# Designing a minibinder for the molybdopterin synthase sulfur carrier subunit

The target was the molybdopterin synthase sulfur carrier subunit from Halobacteria.

Target sequence: MYVRCHFFGPLREVVGEKTIEREADPGVTVDSLLTTIADDHPGLEELLFENEELRESMTITRNGKHVIYQDGPDTELEADDDIRVTPSIQGG

Starting binder, the first baseline: HIVKYFVKVKNEGGGLSESEQLKILAKILELLYDEFMKAKIPNFKILFTDDENSKEVLLVTVPKKSAKKALTIIEDVLRKNGFNAEPEKVPNQ

Backbone model:
Amino acid sequence: MYVRCHFFGPLREVVGEKTIEREADPGVTVDSLLTTIADDHPGLEELLFENEELRESMTITRNGKHVIYQDGPDTELEADDDIRVTPSIQGG
Amino acid sequence: HIVKYFVKVKNEGGGLSESEQLKILAKILELLYDEFMKAKIPNFKILFTDDENSKEVLLVTVPKKSAKKALTIIEDVLRKNGFNAEPEKVPNQ
């Protein structure tokens, strides 16, 4: 099956393109997909992960819905899923 | 209860690469974070996204009560630093 992953900000610079389409096995998760993509793009792992966990500063949506309202990094993906990964900063 | 602003780099004539525009947006993000913290703007968020034309921009969200103050800060940061960029209020959807 295929999924699309869109990167923003500094992630886009490291990946070198706006969107990566990946062939993946059924049952792939957000975490495992991003780990696999990071293995192919030098510098991406350091931006996405801290202590082998996805950084809380990464806003990740699956088909427009934030994965924290699903199973977080363990959210299982389906064919033609549209994943968006963007760095964010907040305060106040 | 929240107000959203895009911050868009003006690239009339196409003289800036996507990488140059990203560097400008990243610098704007850093400066806005500092100024919002100094001004004690509550519950703000700043992130990279695409606008309605698939152009990369910043999205700034703030509480409605802080919106005018936040907009003034955005405009001041852009003007004082000479950024060729502008804020645009995002319609609610």

All structures and effects on binding were predicted by computer, and none was measured.

## Helix 1 and the binder's strands

Design 1 changed Y to E at position 33 in binder helix 1 and E to W at position 56 in strand 3. The predicted effect was neutral. E33 still lay against target I89, while W56 traded a hydrogen bond to the backbone of target G9 for packing on target E13. Elsewhere, gains such as a salt bridge from binder K23 to target E46 may have offset losses such as binder F48's backbone hydrogen bond to target T86. Neither substitution was kept.

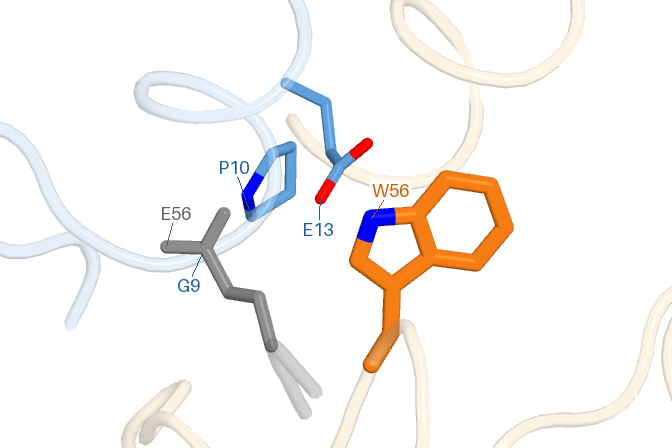
E to W at position 56 near target G9, P10 and E13, with the old binder overlaid on the new pose (old side chain gray, new orange, target residues blue). In every panel, a dashed line is a polar contact in that particular model; the description keeps to bonds found in a majority of the models.

Design 2 changed K to S at position 45 and F to H at position 48, both in strand 2, with a strongly negative predicted effect. K45 had rested on target Q90, and F48 on target G9 and P10. The variant could not be placed reliably on the target. A polar histidine may have suited the glycine and proline surface poorly, but either substitution could have been responsible.

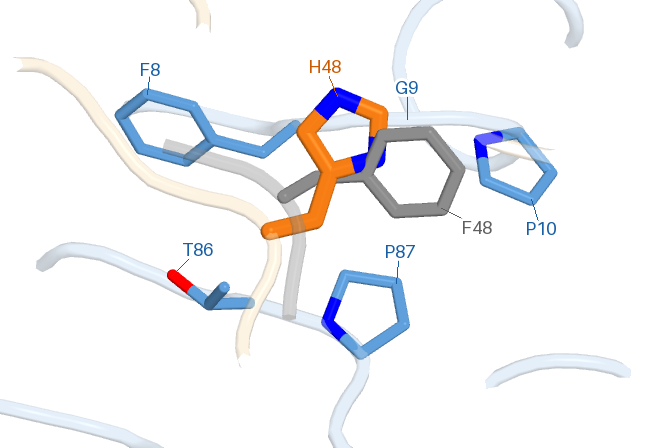
F to H at position 48, beside target F8, G9, P10, T86 and P87.

Design 3 combined F to L at position 48 with D to W at position 50. Its predicted effect was also strongly negative, and no dependable binding pose emerged. The pair removed both the ring over target G9 and P10 and the charge that had paired with target R12, so their costs could not be separated.

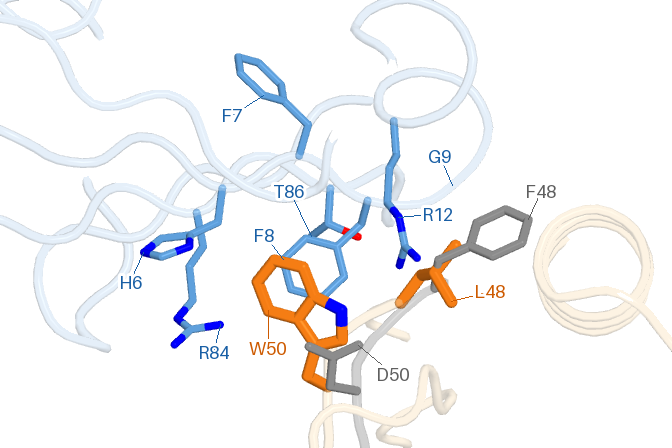
F to L at position 48 and D to W at position 50, with target residues including F8, G9, R12 and R84.

For design 4, D to S at position 50 alone, the predicted effect was negative. Serine, short and uncharged, could not replace the salt bridge to target R12, and the pose became uncertain. This suggested that an acidic side chain helped hold this end of strand 2. The starting binder remained the baseline.

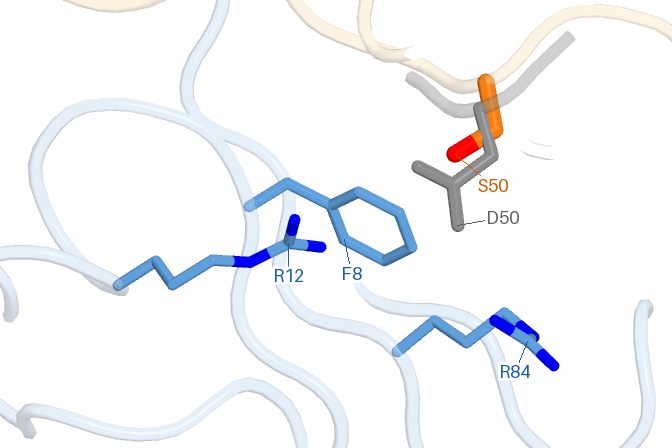
D to S at position 50, near target F8, R12 and R84.

Design 5 changed E to L at position 30 in helix 1, and the predicted effect was strongly positive. Neither residue made steady contact with the target. Elsewhere, binder F48 and E56 gained packing on target F8, and binder D50 switched its salt bridge from target R12 to R84. Leucine may have improved the binder's own packing and so adjusted the interface, though the contacts did not establish this. Design 5 became the baseline.

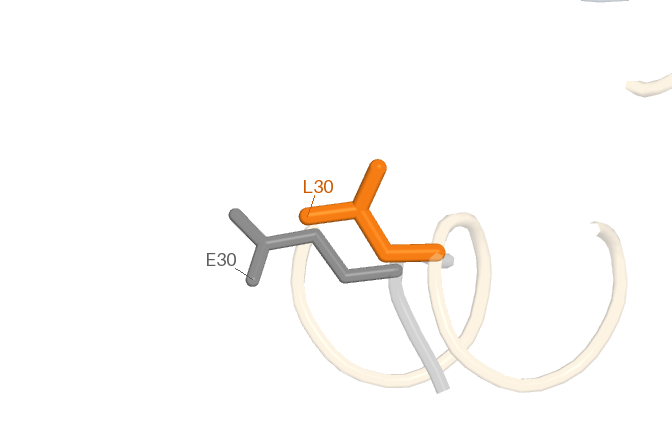
E to L at position 30, with no target residue near enough to draw.

Design 6 added L to M at position 29 in helix 1 and K to L at position 45 in strand 2. The predicted effect was positive. M29 kept the packing on target I89. K45 had hydrogen-bonded to target T59 and packed on Q90, whereas L45 only grazed target S88, I89 and Q90. Binder L47 gained contact with target T59, D50 returned to target R12, and E56 lost its packing on target F8. Removing the lysine may have made room for L47, but neither substitution could be credited alone. Both were carried into the new baseline, along with L30.

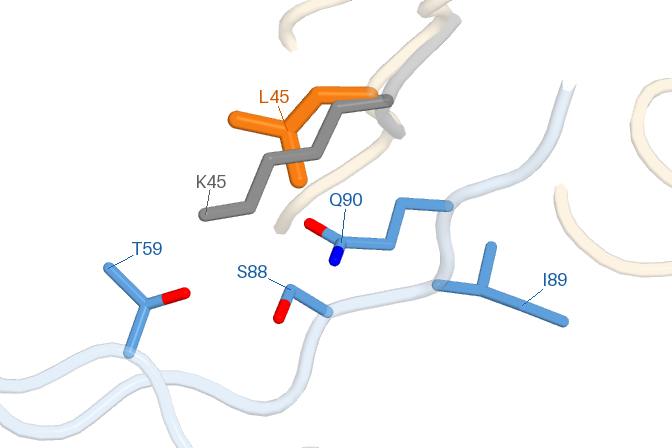
K to L at position 45, alongside target T59, S88, I89 and Q90.

## The patch around target P10 and the C-terminal tail

In design 7, L to K at position 22 in helix 1 had a negative predicted effect. Leucine had covered target G9, P10 and E13. Lysine formed a salt bridge with E13 but no longer packed on G9 or P10. The new charge pair was apparently worth less than the nonpolar cover it replaced.

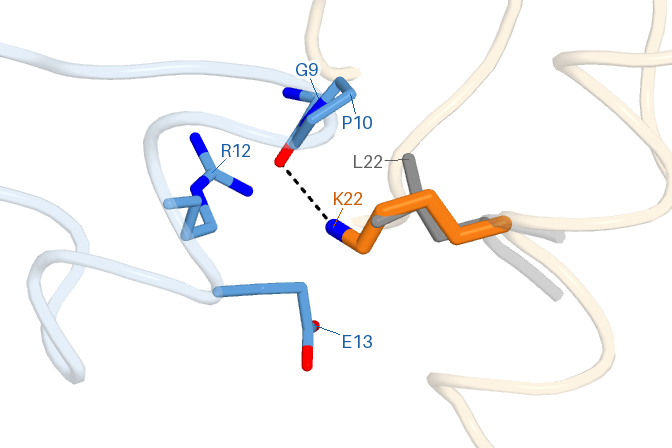
L to K at position 22, facing target G9, P10, R12 and E13.

Design 8 paired F to W at position 44 with F to H at position 48, and its predicted effect was strongly negative. In the baseline, F44 packed on target Q90 and G91, while F48 lay among target F8, G9, P10 and P87. The variant had no reliable pose. Since H48 had also appeared in design 2, the result said little about tryptophan itself.

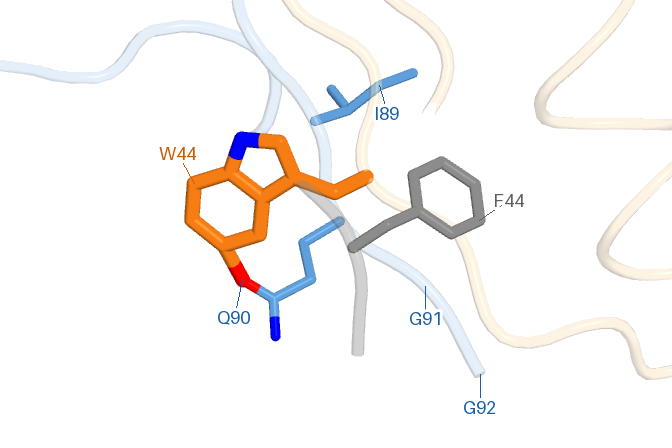
F to W at position 44, next to target I89, Q90, G91 and G92.

Design 9 changed L to H at position 22 and M to V at position 29. Together they had a strongly negative predicted effect. H22 kept target G9 and P10 but lost E13, and V29 still reached target I89. Binder F48 lost target P87, while binder E18 gained a salt bridge to target K18. Histidine's polarity or valine's low helix propensity could have contributed.

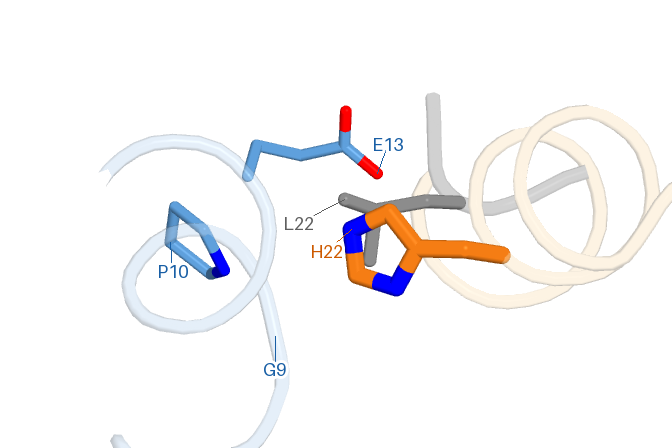
L to H at position 22, with target G9, P10 and E13.

## Strand 2 along the target's C-terminal strand

The predicted effect of design 10, L to Y at position 47, was negative. Leucine had packed across target T59, T86 and S88, and tyrosine kept only T86 and S88. The larger, flat ring apparently fitted this surface less well than the branched aliphatic side chain.

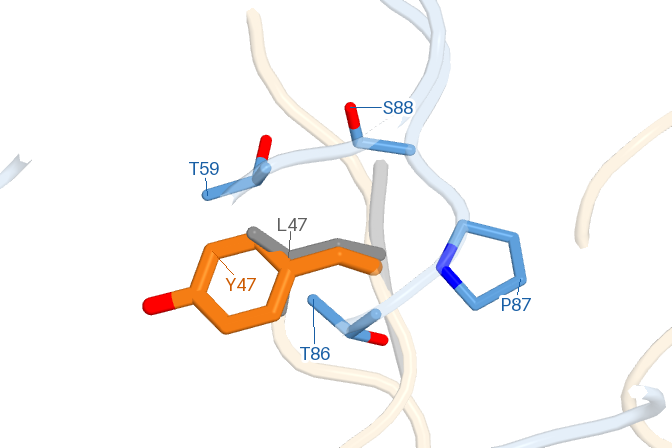
L to Y at position 47, against target T59, T86, P87 and S88.

Design 11 combined Y to L at position 33 with L to N at position 47, for a negative predicted effect. L33 preserved the packing on target I89, but N47 lost target T59, as tyrosine had. That shared loss pointed toward position 47, although a cost at position 33 could not be excluded.

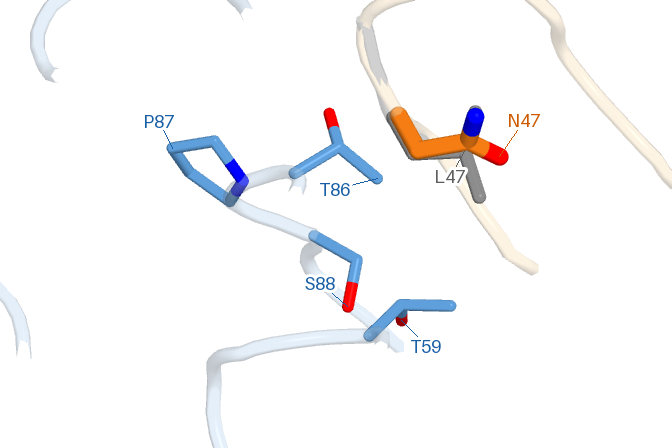
L to N at position 47, near target T59, T86, P87 and S88.

Design 12 changed only F to N at position 48. The predicted effect was strongly negative, and the binder's placement became uncertain. A small polar amide probably could not fill the space among target F8, G9, P10 and P87. Here position 48 was isolated, which made the loss of phenylalanine a plausible explanation for designs 2, 3 and 8 as well.

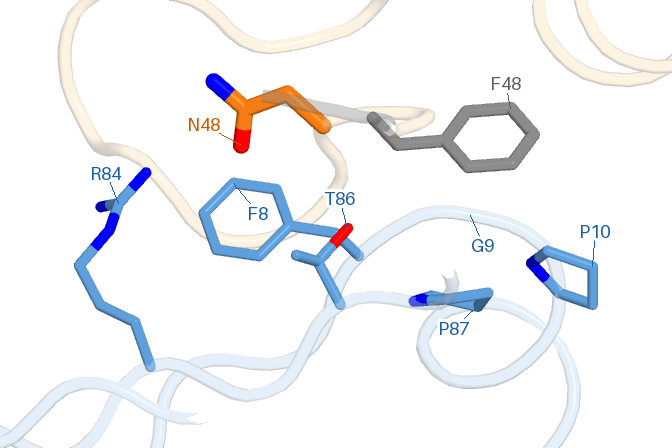
F to N at position 48, overlaid on the baseline pose, with target F8, G9, P10, R84, T86 and P87.

Design 13 changed I to K at position 41, in a loop, and D to F at position 50. Their predicted effect was strongly negative, with no trustworthy pose. I41 had only brushed target G91 and G92, whereas D50 had packed on target F8 and paired with R12. Losing the acid was a likely cause, given design 4, but the lysine may have added to it.

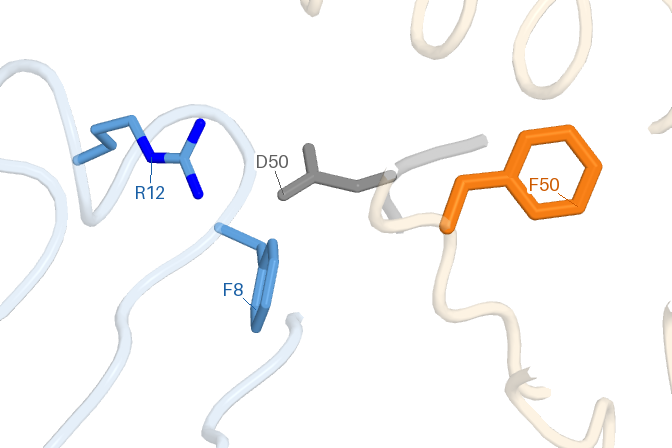
D to F at position 50, beside target F8 and R12.

In design 14, L to H at position 45 and F to K at position 48 gave a strongly negative predicted effect. The complex was too uncertain for its contacts to be read. L45 had made only glancing contact, so the likelier cause was a flexible, charged lysine replacing the ring at the largely nonpolar patch around target P10.

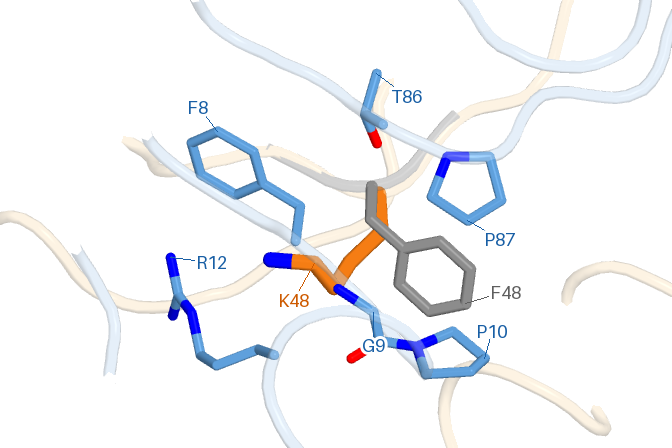
F to K at position 48, overlaid on the baseline pose, with target F8, G9, P10, R12, T86 and P87.

## The binder's sheet and the adjoining helix

Design 15 changed I to K at position 2 in strand 1, and the predicted effect was neutral. Neither residue touched the target consistently, which may explain why the added charge was tolerated. The substitution was not kept, and design 6 remained the baseline.

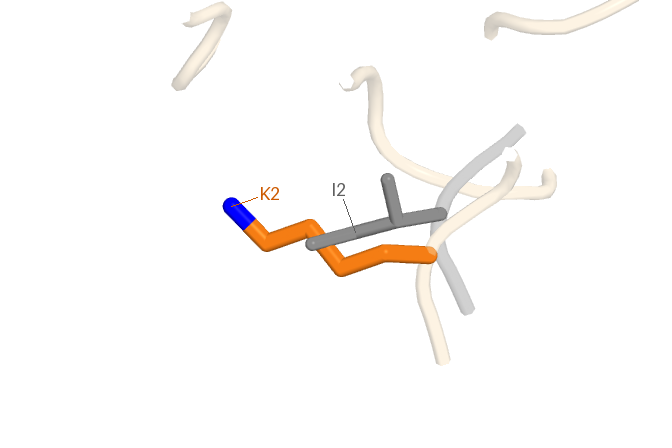
I to K at position 2, with no target residue close enough to show.

For design 16, L to T at position 47, the predicted effect was strongly negative. Threonine kept packing on target S88 and formed hydrogen bonds to target T86 and the P87 backbone, but lost the packing on T59 and T86. Salt bridges also shifted: binder D50 moved from target R12 to K18, and binder E18 took up R12. Every replacement for L47 had lost target T59, suggesting that this packing mattered and that new polar contacts did not make up for it.

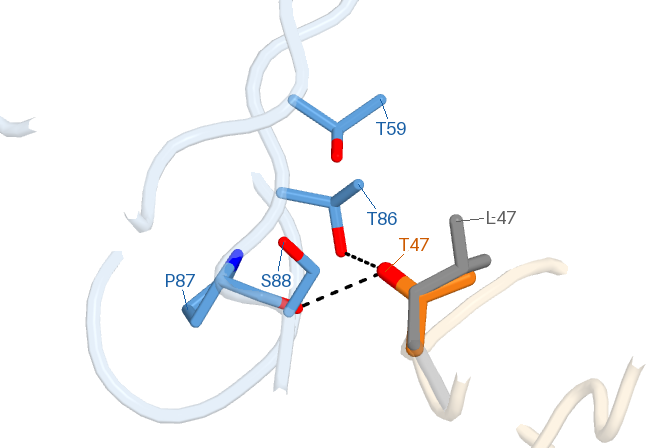
L to T at position 47, among target T59, T86, P87 and S88.

Design 17 joined L to H at position 22 with I to M at position 46, in strand 2. The pair had a strongly negative predicted effect. M46 retained both backbone hydrogen bonding and packing with target I89. H22 touched only target G9, losing P10 and E13, and binder F48 also lost P10. The resemblance to design 9 implicated histidine, though it was never tested alone.

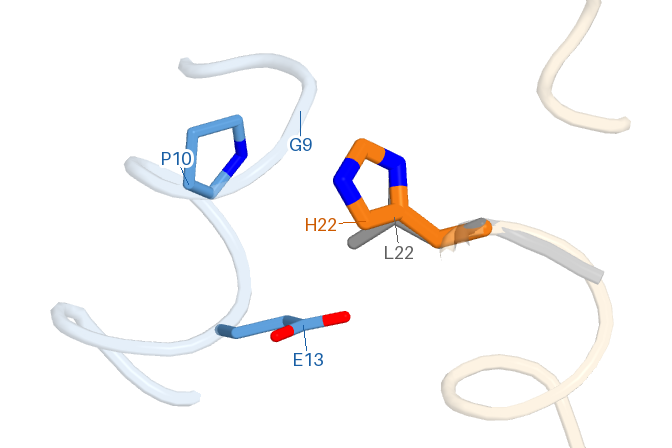
L to H at position 22, near target G9, P10 and E13.

Design 18 changed F to L at position 44, with a strongly negative predicted effect. F44 had packed on target Q90 and G91 while its backbone hydrogen-bonded to that of G91. With leucine, no convincing pose was found. Hydrophobicity alone seemed insufficient, perhaps because a flat ring could lie more closely against the exposed backbone of glycine.

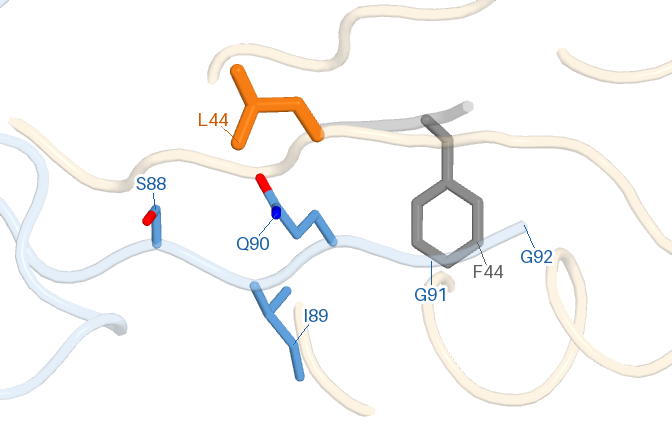
F to L at position 44, overlaid on the baseline pose, with target S88 through G92.

## The interface as a whole

Design 6 was the best overall, with a strongly positive predicted effect relative to the start. It carried L to M at position 29, E to L at position 30 and K to L at position 45.

Final sequence: HIVKYFVKVKNEGGGLSESEQLKILAKIMLLLYDEFMKAKIPNFLILFTDDENSKEVLLVTVPKKSAKKALTIIEDVLRKNGFNAEPEKVPNQ

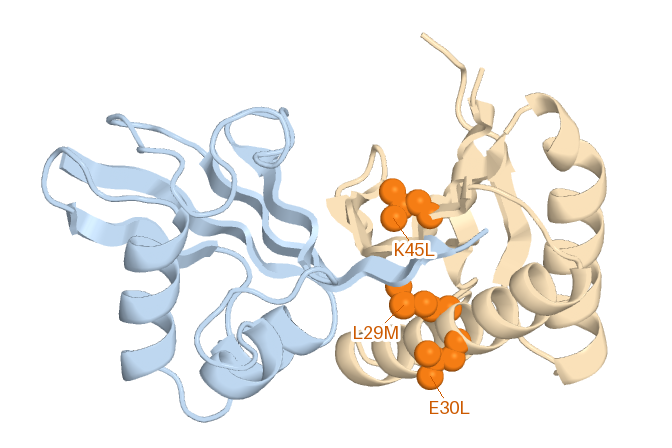
The final complex, with the target pale blue, the binder pale orange and the side chains that differed from the start as orange spheres.

The predictions favored a binder strand paired with the target's C-terminal strand, through backbone hydrogen bonds from binder N43 and F44 to target G91, I46 to I89, and F48 to T86. Along it, they favored phenylalanine at position 44 over target Q90 and G91, leucine at 47 reaching target T59, phenylalanine at 48 among target F8, G9, P10 and P87, and aspartate at 50 near target R12 or R84.

On helix 1, they favored leucine at position 22 over target G9 and P10, with binder M29 and Y33 resting on target I89. Leucine at position 30 gave the largest predicted gain without steadily touching the target, so positions outside the contact surface also deserved attention.

The substitutions to avoid, by these predictions, were those that removed the phenyl ring at position 44 or 48, took away the acid at 50, or put a more polar side chain at 22 or 47. At those two leucines, nonpolar packing was preferred even when the replacement offered a new salt bridge or hydrogen bond.